# Substitutions in a minibinder against invasion protein IalB

The surface that the binder covered on its target, invasion protein IalB from Methylovirgula, was made of β-strands and neighbouring loops. It mixed nonpolar side chains with polar and charged ones and with exposed backbone groups. All structures and outcomes described here were computed predictions, and none was measured in an experiment.

Target sequence: MSVRVLFPACLLIAGLTAPVWAETANPPPDAAKPEKHEKLELRPGVTSKGYGSWSLRCEAGHTEGAARTCEVSETVETESGKPVAKISVGRHNPSDPLSIIVILPTNVSFPSTVHIRTDNDDKWGLELEWQRCIPGACIASADLSPATVAHWSNLDTAGKIVFRDAAGDEVGLPMSLRGFGNAYEAFNK

Starting design, a 63-residue helical minibinder: MKYKPKNEKQAKYFDLYQKVMDDIFSGKGNIEDIEELLELIEDLGYENPKEYYEEYKEELKKQ

The starting design could not be placed reliably on the target. It served as the first running best, and each trial applied a set of substitutions to the running best of the moment and was compared with it.

## Trial 1

Gly45Ala, Tyr46Ala and Leu60Ala were predicted to diminish binding and were dropped. They removed a flexible glycine and an aromatic ring from a binder loop and shortened a nonpolar side chain in helix 3. Neither design had a dependable position on the target, so contacts could not explain the decline.

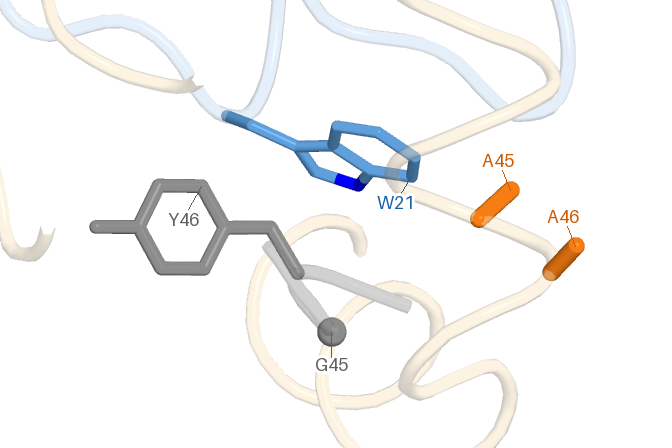
Tyr46Ala and Gly45Ala near target Trp21, with the old binder laid onto the new pose, old side chains in gray, new ones in orange and the target residue in blue. Here and below, any dashes link polar atoms that lie close in one sampled model; the description keeps to bonds found in a majority of the models.

## Trial 2

Lys4Tyr, Phe25Lys and Glu59His were expected to reduce affinity, and the starting design was kept. The binder's N-terminal loop traded a positive charge for a ring, helix 1 did the reverse, and helix 3 lost a negative charge. The binding mode remained uncertain, leaving the cause open.

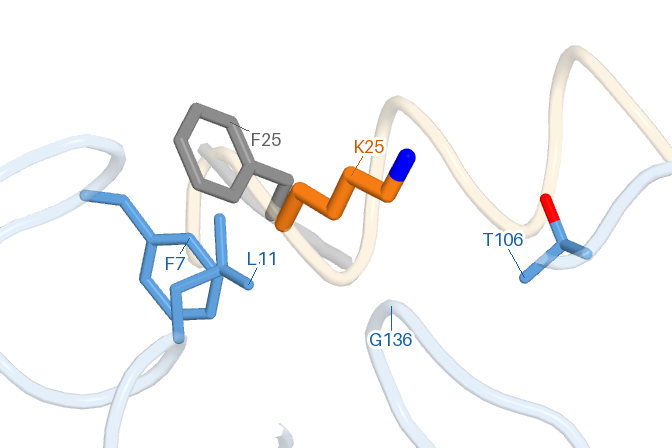
Phe25Lys with target Phe7, Leu11, Thr106 and Gly136, the old binder overlaid on the new pose.

## Trial 3

Combining Tyr46Glu, Glu59Arg and Lys62Asn was predicted to diminish binding. A carboxylate replaced the ring at binder loop position 46, while helix 3 had one charge reversed and another removed. No trustworthy interface emerged to account for the result, and the set was discarded.

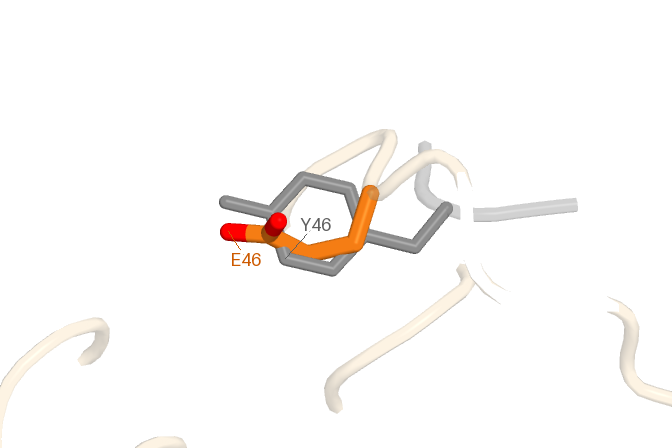
Tyr46Glu, with the old binder overlaid on the new pose and no target residue near enough to draw.

## Trial 4

Lys2Thr, Phe14Ser and Tyr46Trp were expected to reduce affinity and were not retained. The binder lost a charge near its N-terminus and a bulky ring in helix 1, and gained a larger ring at loop position 46. Its placement was still too doubtful to link these changes to contacts.

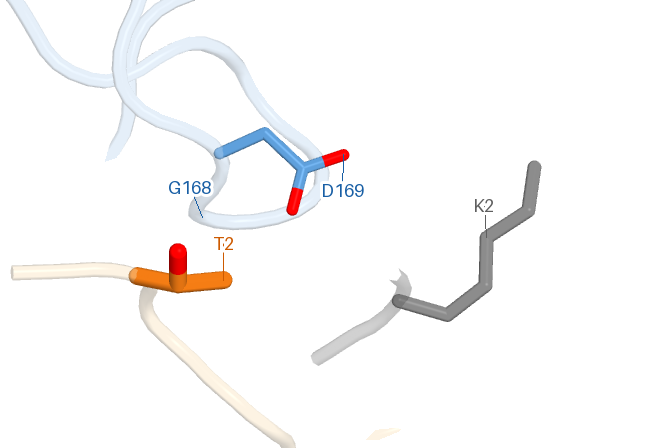
Lys2Thr beside target Gly168 and Asp169, the old binder superposed on the new pose.

## Trial 5

Together, Phe25Tyr, Tyr52Asp and Tyr53Asp were predicted to diminish binding, so the running best stood. Binder helix 1 gained a hydroxyl, and adjacent rings in helix 3 became aspartates. Aspartate is a poor helix former and may have destabilized the fold, but there was no reliable complex to interpret.

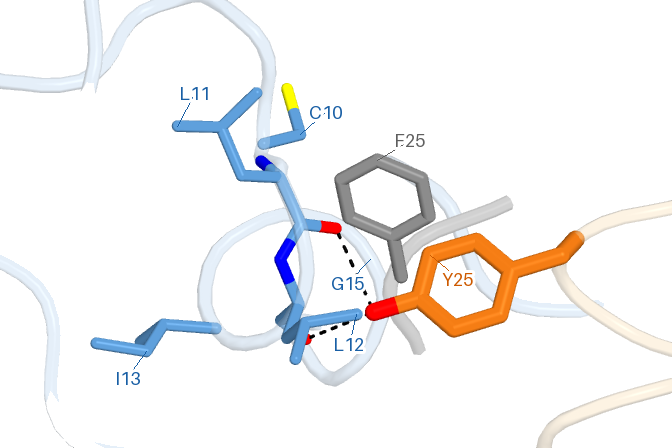
Phe25Tyr with target Cys10, Leu11, Leu12 and Ile13, the old binder superposed on the new pose.

## Trial 6

Phe25Met, Leu60Gln and Lys62Tyr were expected to reduce affinity and were set aside. A flexible side chain replaced a ring in binder helix 1, and helix 3 acquired an amide and a phenol. Again, no well-defined contacts were available to explain the outcome.

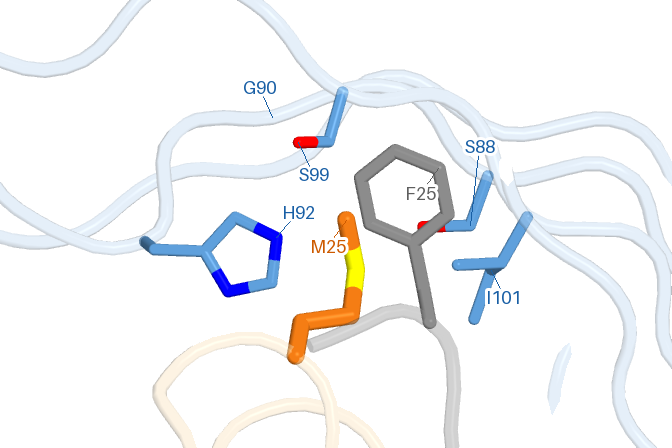
Phe25Met with target Ser88, His92, Ser99 and Ile101, the old binder laid onto the new pose.

## Trial 7

Introducing Gln18Val, Phe25Val and Glu59Thr was predicted to diminish binding, and the starting design remained the running best. All three put β-branched side chains into binder helices, which generally costs some helical stability. With the binder's position unresolved, any effect at the interface was unknown.

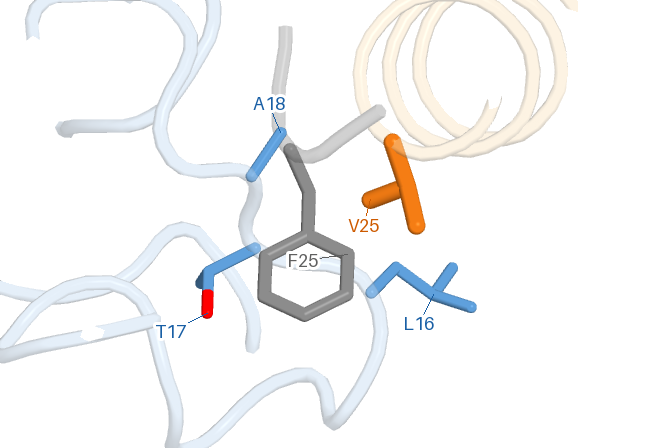
Phe25Val near target Leu16, Thr17 and Ala18, the old binder laid onto the new pose.

## Trial 8

Phe14Tyr, Gln18Val and Pro49Gln were predicted to boost binding greatly, and the variant became the running best. The binder now had a well-defined place on the target. In its helix 1, Tyr14 rested against target Val84 and Pro105 and hydrogen-bonded to Asn107, while binder Val18 met target Ile13, Lys82 and Pro83. In helix 3, binder Gln49 hydrogen-bonded to target Thr106 and lay against Thr106 and Asn107.

Tyrosine plausibly suited this spot by offering a ring to the nonpolar patch and a hydroxyl to its polar edge. Glutamine could likewise donate hydrogen bonds, which proline cannot. Gln18Val had also appeared in the unfavorable trial 7, and no substitution was isolated, so the gain belonged to the set.

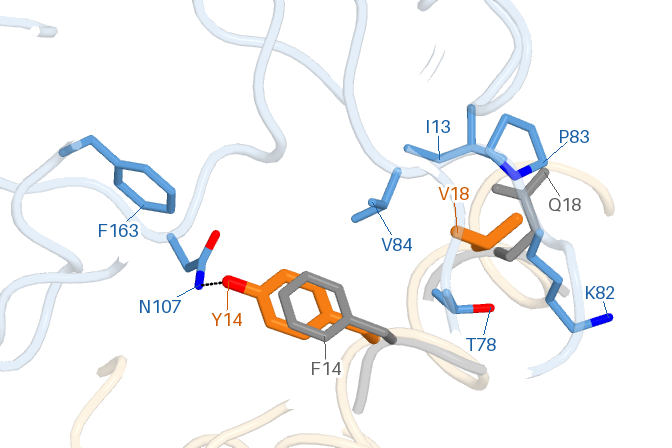
Phe14Tyr and Gln18Val among target Ile13, Lys82, Pro83, Val84 and Asn107.

## Trial 9

Asp22Phe, Gly45Phe and Asn48Met were expected to reduce affinity sharply and were rejected. Binder Asp22 had only grazed target Leu12, Ile13 and Ala14, as binder Gly45 had grazed target Ala166 and Ala167. Binder Asn48, in helix 3, had hydrogen-bonded to the target backbone at Thr106 and Val108. The variant had no reliable placement. Methionine could not replace the amide's bonds, which may have mattered, although the bulky new rings could also have been responsible.

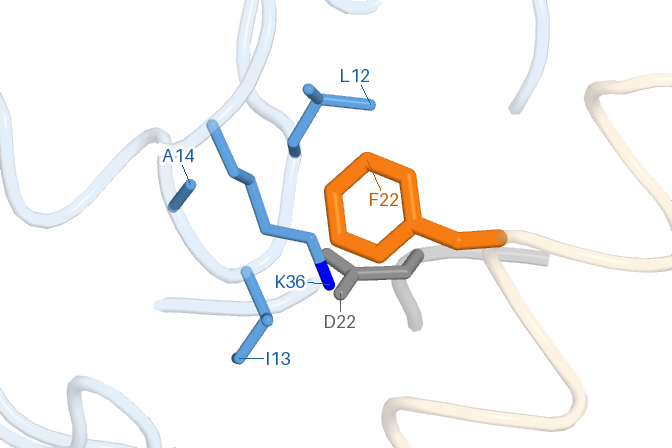
Asp22Phe near target Leu12, Ile13, Ala14 and Lys36, the variant laid onto the earlier pose.

## Trial 10

Met1Asn, Met21Leu and Glu55Thr were expected to enhance affinity and were carried forward. Binder Met1 had formed backbone hydrogen bonds with target Thr75 and Glu77 and touched Pro174, Met175 and Ser176, whereas Asn1 kept only the Pro174 contact. Binder Leu21 sat against target Gly136 as methionine had, and position 55 made no lasting contact in either form.

The binder shifted, however, bringing its Lys2 and Tyr3 against target Thr78. Since the substituted residues gained no contacts themselves, the benefit may have come from this reseating of the N-terminal loop.

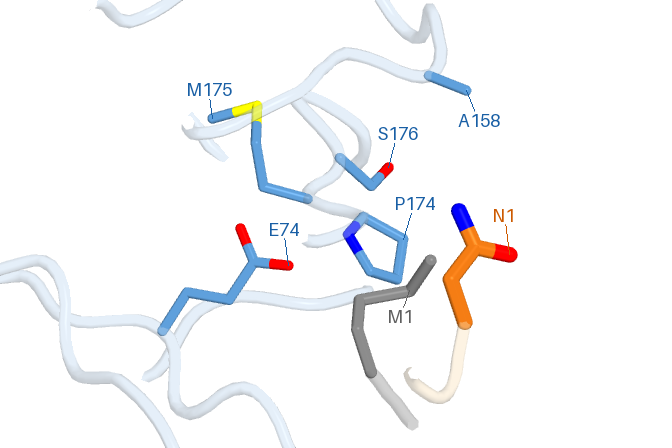
Met1Asn with target Glu74, Ala158, Pro174, Met175 and Ser176.

## Trial 11

Lys2Leu, Tyr3Ile and Asp15His were predicted to diminish binding severely, leaving the running best in place. Binder Lys2 had formed a salt bridge with target Glu77. Binder Tyr3 had paired its backbone with target Glu77 and Glu79 and nestled against Thr78, Val171, Leu173 and Pro174. In helix 1, binder Asp15 had hydrogen-bonded to target Ser80 beside Lys82. The variant lost its defined position, perhaps because a charge pair, an aromatic contact and a polar contact were disturbed at once.

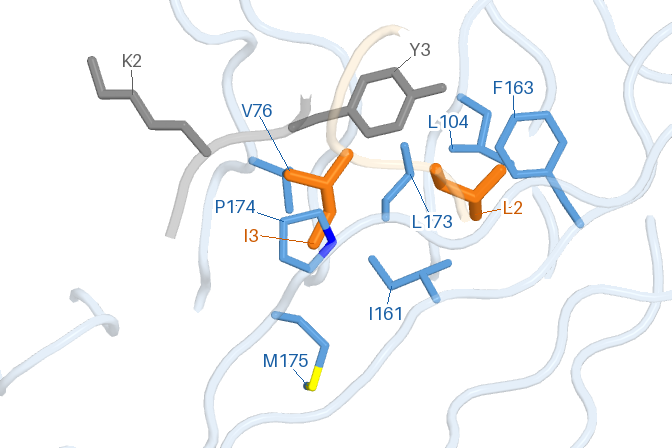
Tyr3Ile and Lys2Leu with target Val76, Phe163, Leu173 and Pro174, the variant overlaid on the earlier pose.

## Trial 12

The combination of Tyr3Asn, Tyr14Glu and Gln49Thr was expected to reduce affinity greatly and was discarded. No dependable complex remained. Binder positions 3 and 14 lost rings that had covered nonpolar target residues, including Leu173 and Val84 respectively, and an amide or carboxylate probably suited those surfaces poorly. Threonine at binder position 49 may also have been too short to reproduce glutamine's hydrogen bond to target Thr106.

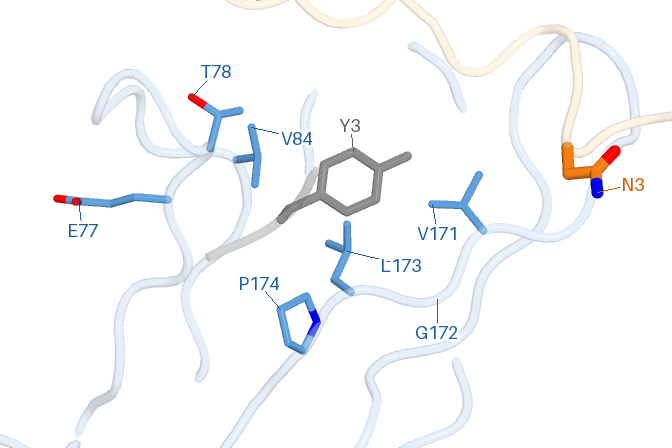
Tyr3Asn among target Glu77, Thr78, Val171, Leu173 and Pro174, the variant overlaid on the earlier pose.

## Trial 13

Tyr14Phe, Tyr17Asn and Gln49Pro were predicted to diminish binding markedly and were not kept. Two of them reversed changes from trial 8, removing the binder groups that had hydrogen-bonded to target Asn107 and Thr106. Binder Tyr17, in helix 1, had lain against target Pro105 and Gly136, bonding to the backbone of Thr106 and Gly136 and to the Thr106 side chain. The variant could not be placed reliably, which suggested that these contacts mattered collectively.

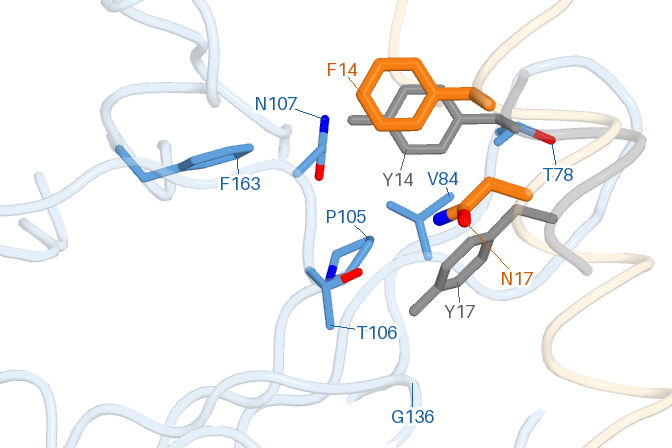
Tyr14Phe and Tyr17Asn with target Val84, Pro105, Thr106, Asn107 and Gly136.

## Trial 14

With Tyr3Phe, Leu21Phe and Ile24Leu, predicted binding was essentially unchanged, and the running best stayed. Binder Phe3 preserved the backbone pairing and nonpolar contacts of tyrosine, suggesting that the hydroxyl was dispensable there. Binder Phe21 reached target Pro135 as well as Gly136, while Leu24, like isoleucine, had no persistent partner.

A shift in pose traded other contacts. Binder Tyr14, for example, leaned onto target Asn107 and left Thr78, and the hydrogen bond to the target Thr106 backbone passed from binder Asn48 to Gln49. Gains and losses may have cancelled.

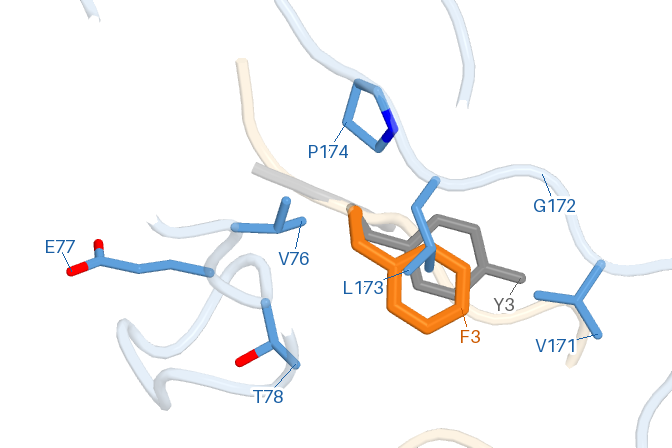
Tyr3Phe among target Glu77, Thr78, Val171, Leu173 and Pro174.

## Trial 15

Tyr14Arg, Tyr17Arg and Phe25Lys were expected to reduce affinity steeply and were dropped. These rings of binder helix 1 had covered target Val84, Pro105 and Pro135, respectively. With long, positively charged side chains in their place, the binding mode became uncertain. The replacements probably fitted those nonpolar surfaces poorly and may have repelled one another.

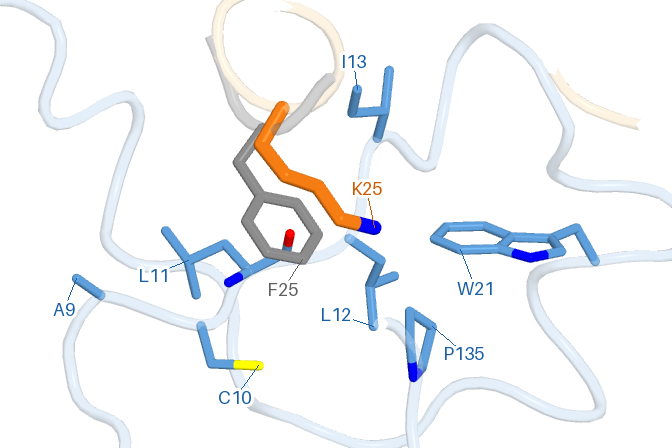
Phe25Lys near target Leu11, Leu12, Trp21 and Pro135, the variant superposed on the earlier pose.

## Trial 16

Leu21Met, Ile24Tyr and Phe25Tyr were predicted to boost binding, giving a new running best. All lay in binder helix 1. The restored Met21 touched target Pro135 in addition to Gly136. Binder position 24, previously without a steady partner, now met target Pro135 and hydrogen-bonded to the Asp30 backbone. Binder Tyr25 kept phenylalanine's contact with target Pro135, added a hydrogen bond to its backbone and reached Thr17 and His37.

As the pose shifted, binder Tyr14 settled against target Asn107, and binder Asn48 lost its bond to target Thr106. The new tyrosines plausibly helped by surrounding the proline while bonding to exposed backbone. Neither was tested alone, and Phe25Tyr had been part of an unfavorable set in trial 5.

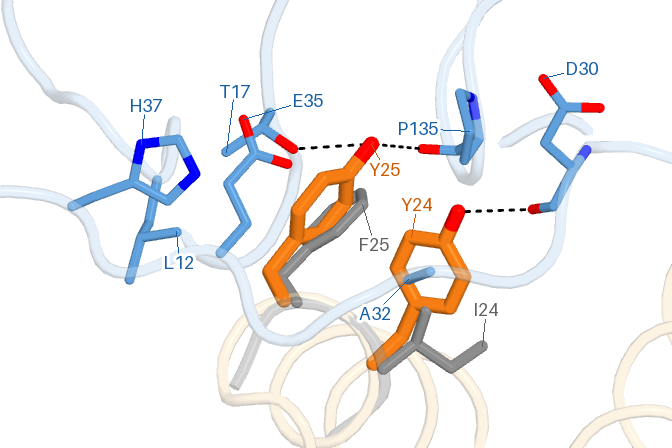
Phe25Tyr and Ile24Tyr with target Thr17, Asp30, His37 and Pro135, the old binder laid onto the new pose.

## Trial 17

Tyr17Thr, Gly27Val and Asn48His were predicted to diminish binding substantially and were rejected. Binder Thr17 still touched target Gly136 but lost tyrosine's contact with Pro105 and its bonds to the Thr106 and Gly136 backbone. Binder Val27, in a loop, pressed against target Glu35 and Lys36, where glycine had only brushed Pro34 and Glu35. Binder His48 kept the bond to the target Val108 backbone and added contacts with Ser109 and Ala166.

The pose moved, giving binder Tyr13 hydrogen bonds to target Thr106 and Asn107, but separating binder Tyr3 and Tyr14 from target Thr78 and breaking the bond from binder Asp15 to target Ser80. Loss of Tyr17 was a plausible cause of the decline, though it was not isolated.

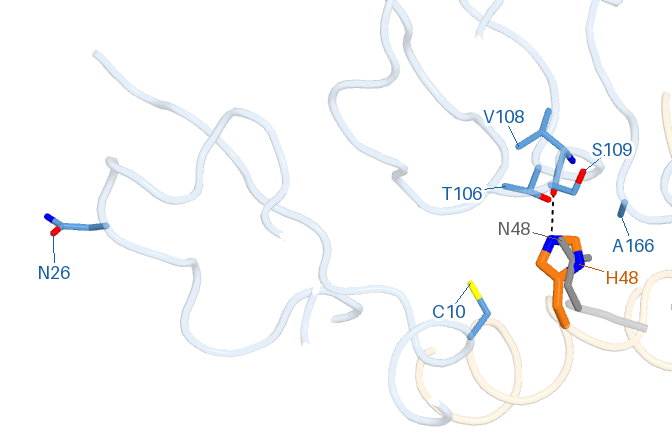
Asn48His with target Thr106, Val108, Ser109 and Ala166.

## The best design and what the predictions favored

The design from trial 16 was the best overall, with a confidently modelled interface and far stronger predicted binding than the start. It carried Met1Asn, Phe14Tyr, Gln18Val, Ile24Tyr, Phe25Tyr, Pro49Gln and Glu55Thr.

Final sequence: NKYKPKNEKQAKYYDLYVKVMDDYYSGKGNIEDIEELLELIEDLGYENQKEYYETYKEELKKQ

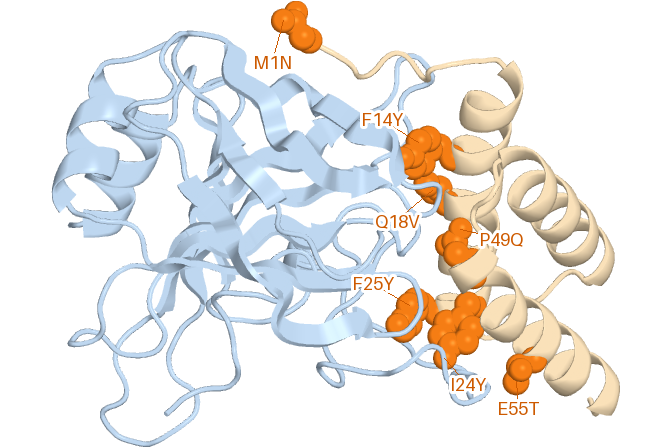
The whole final complex, with the target in pale blue, the binder in pale orange and side chains that differ from the start as orange spheres.

The predictions favored side chains that combined nonpolar contact with hydrogen bonding, although every preference was inferred from grouped substitutions. At the centre, binder Tyr14 and Tyr17 and the amides of Asn48 and Gln49 engaged the target loop from Pro105 to Val108. Binder Tyr24 and Tyr25 gathered around target Pro135, beside position 21, which accepted methionine, leucine or phenylalanine.

Along target residues 77 to 83, the favored binder offered a positive charge at position 2, an aromatic residue with backbone pairing at 3, a hydrogen-bond acceptor at 15 and a compact nonpolar side chain at 18. Elsewhere, binder Lys6 formed a salt bridge with target Asp169, and binder Tyr46 hydrogen-bonded to target Asp165.

The predictions disfavored sets that replaced the rings at binder positions 3, 14, 17 or 25 with smaller or charged side chains, or that removed the amides at 48 and 49. They favored keeping those groups and adding tyrosines where a nonpolar target patch bordered exposed backbone.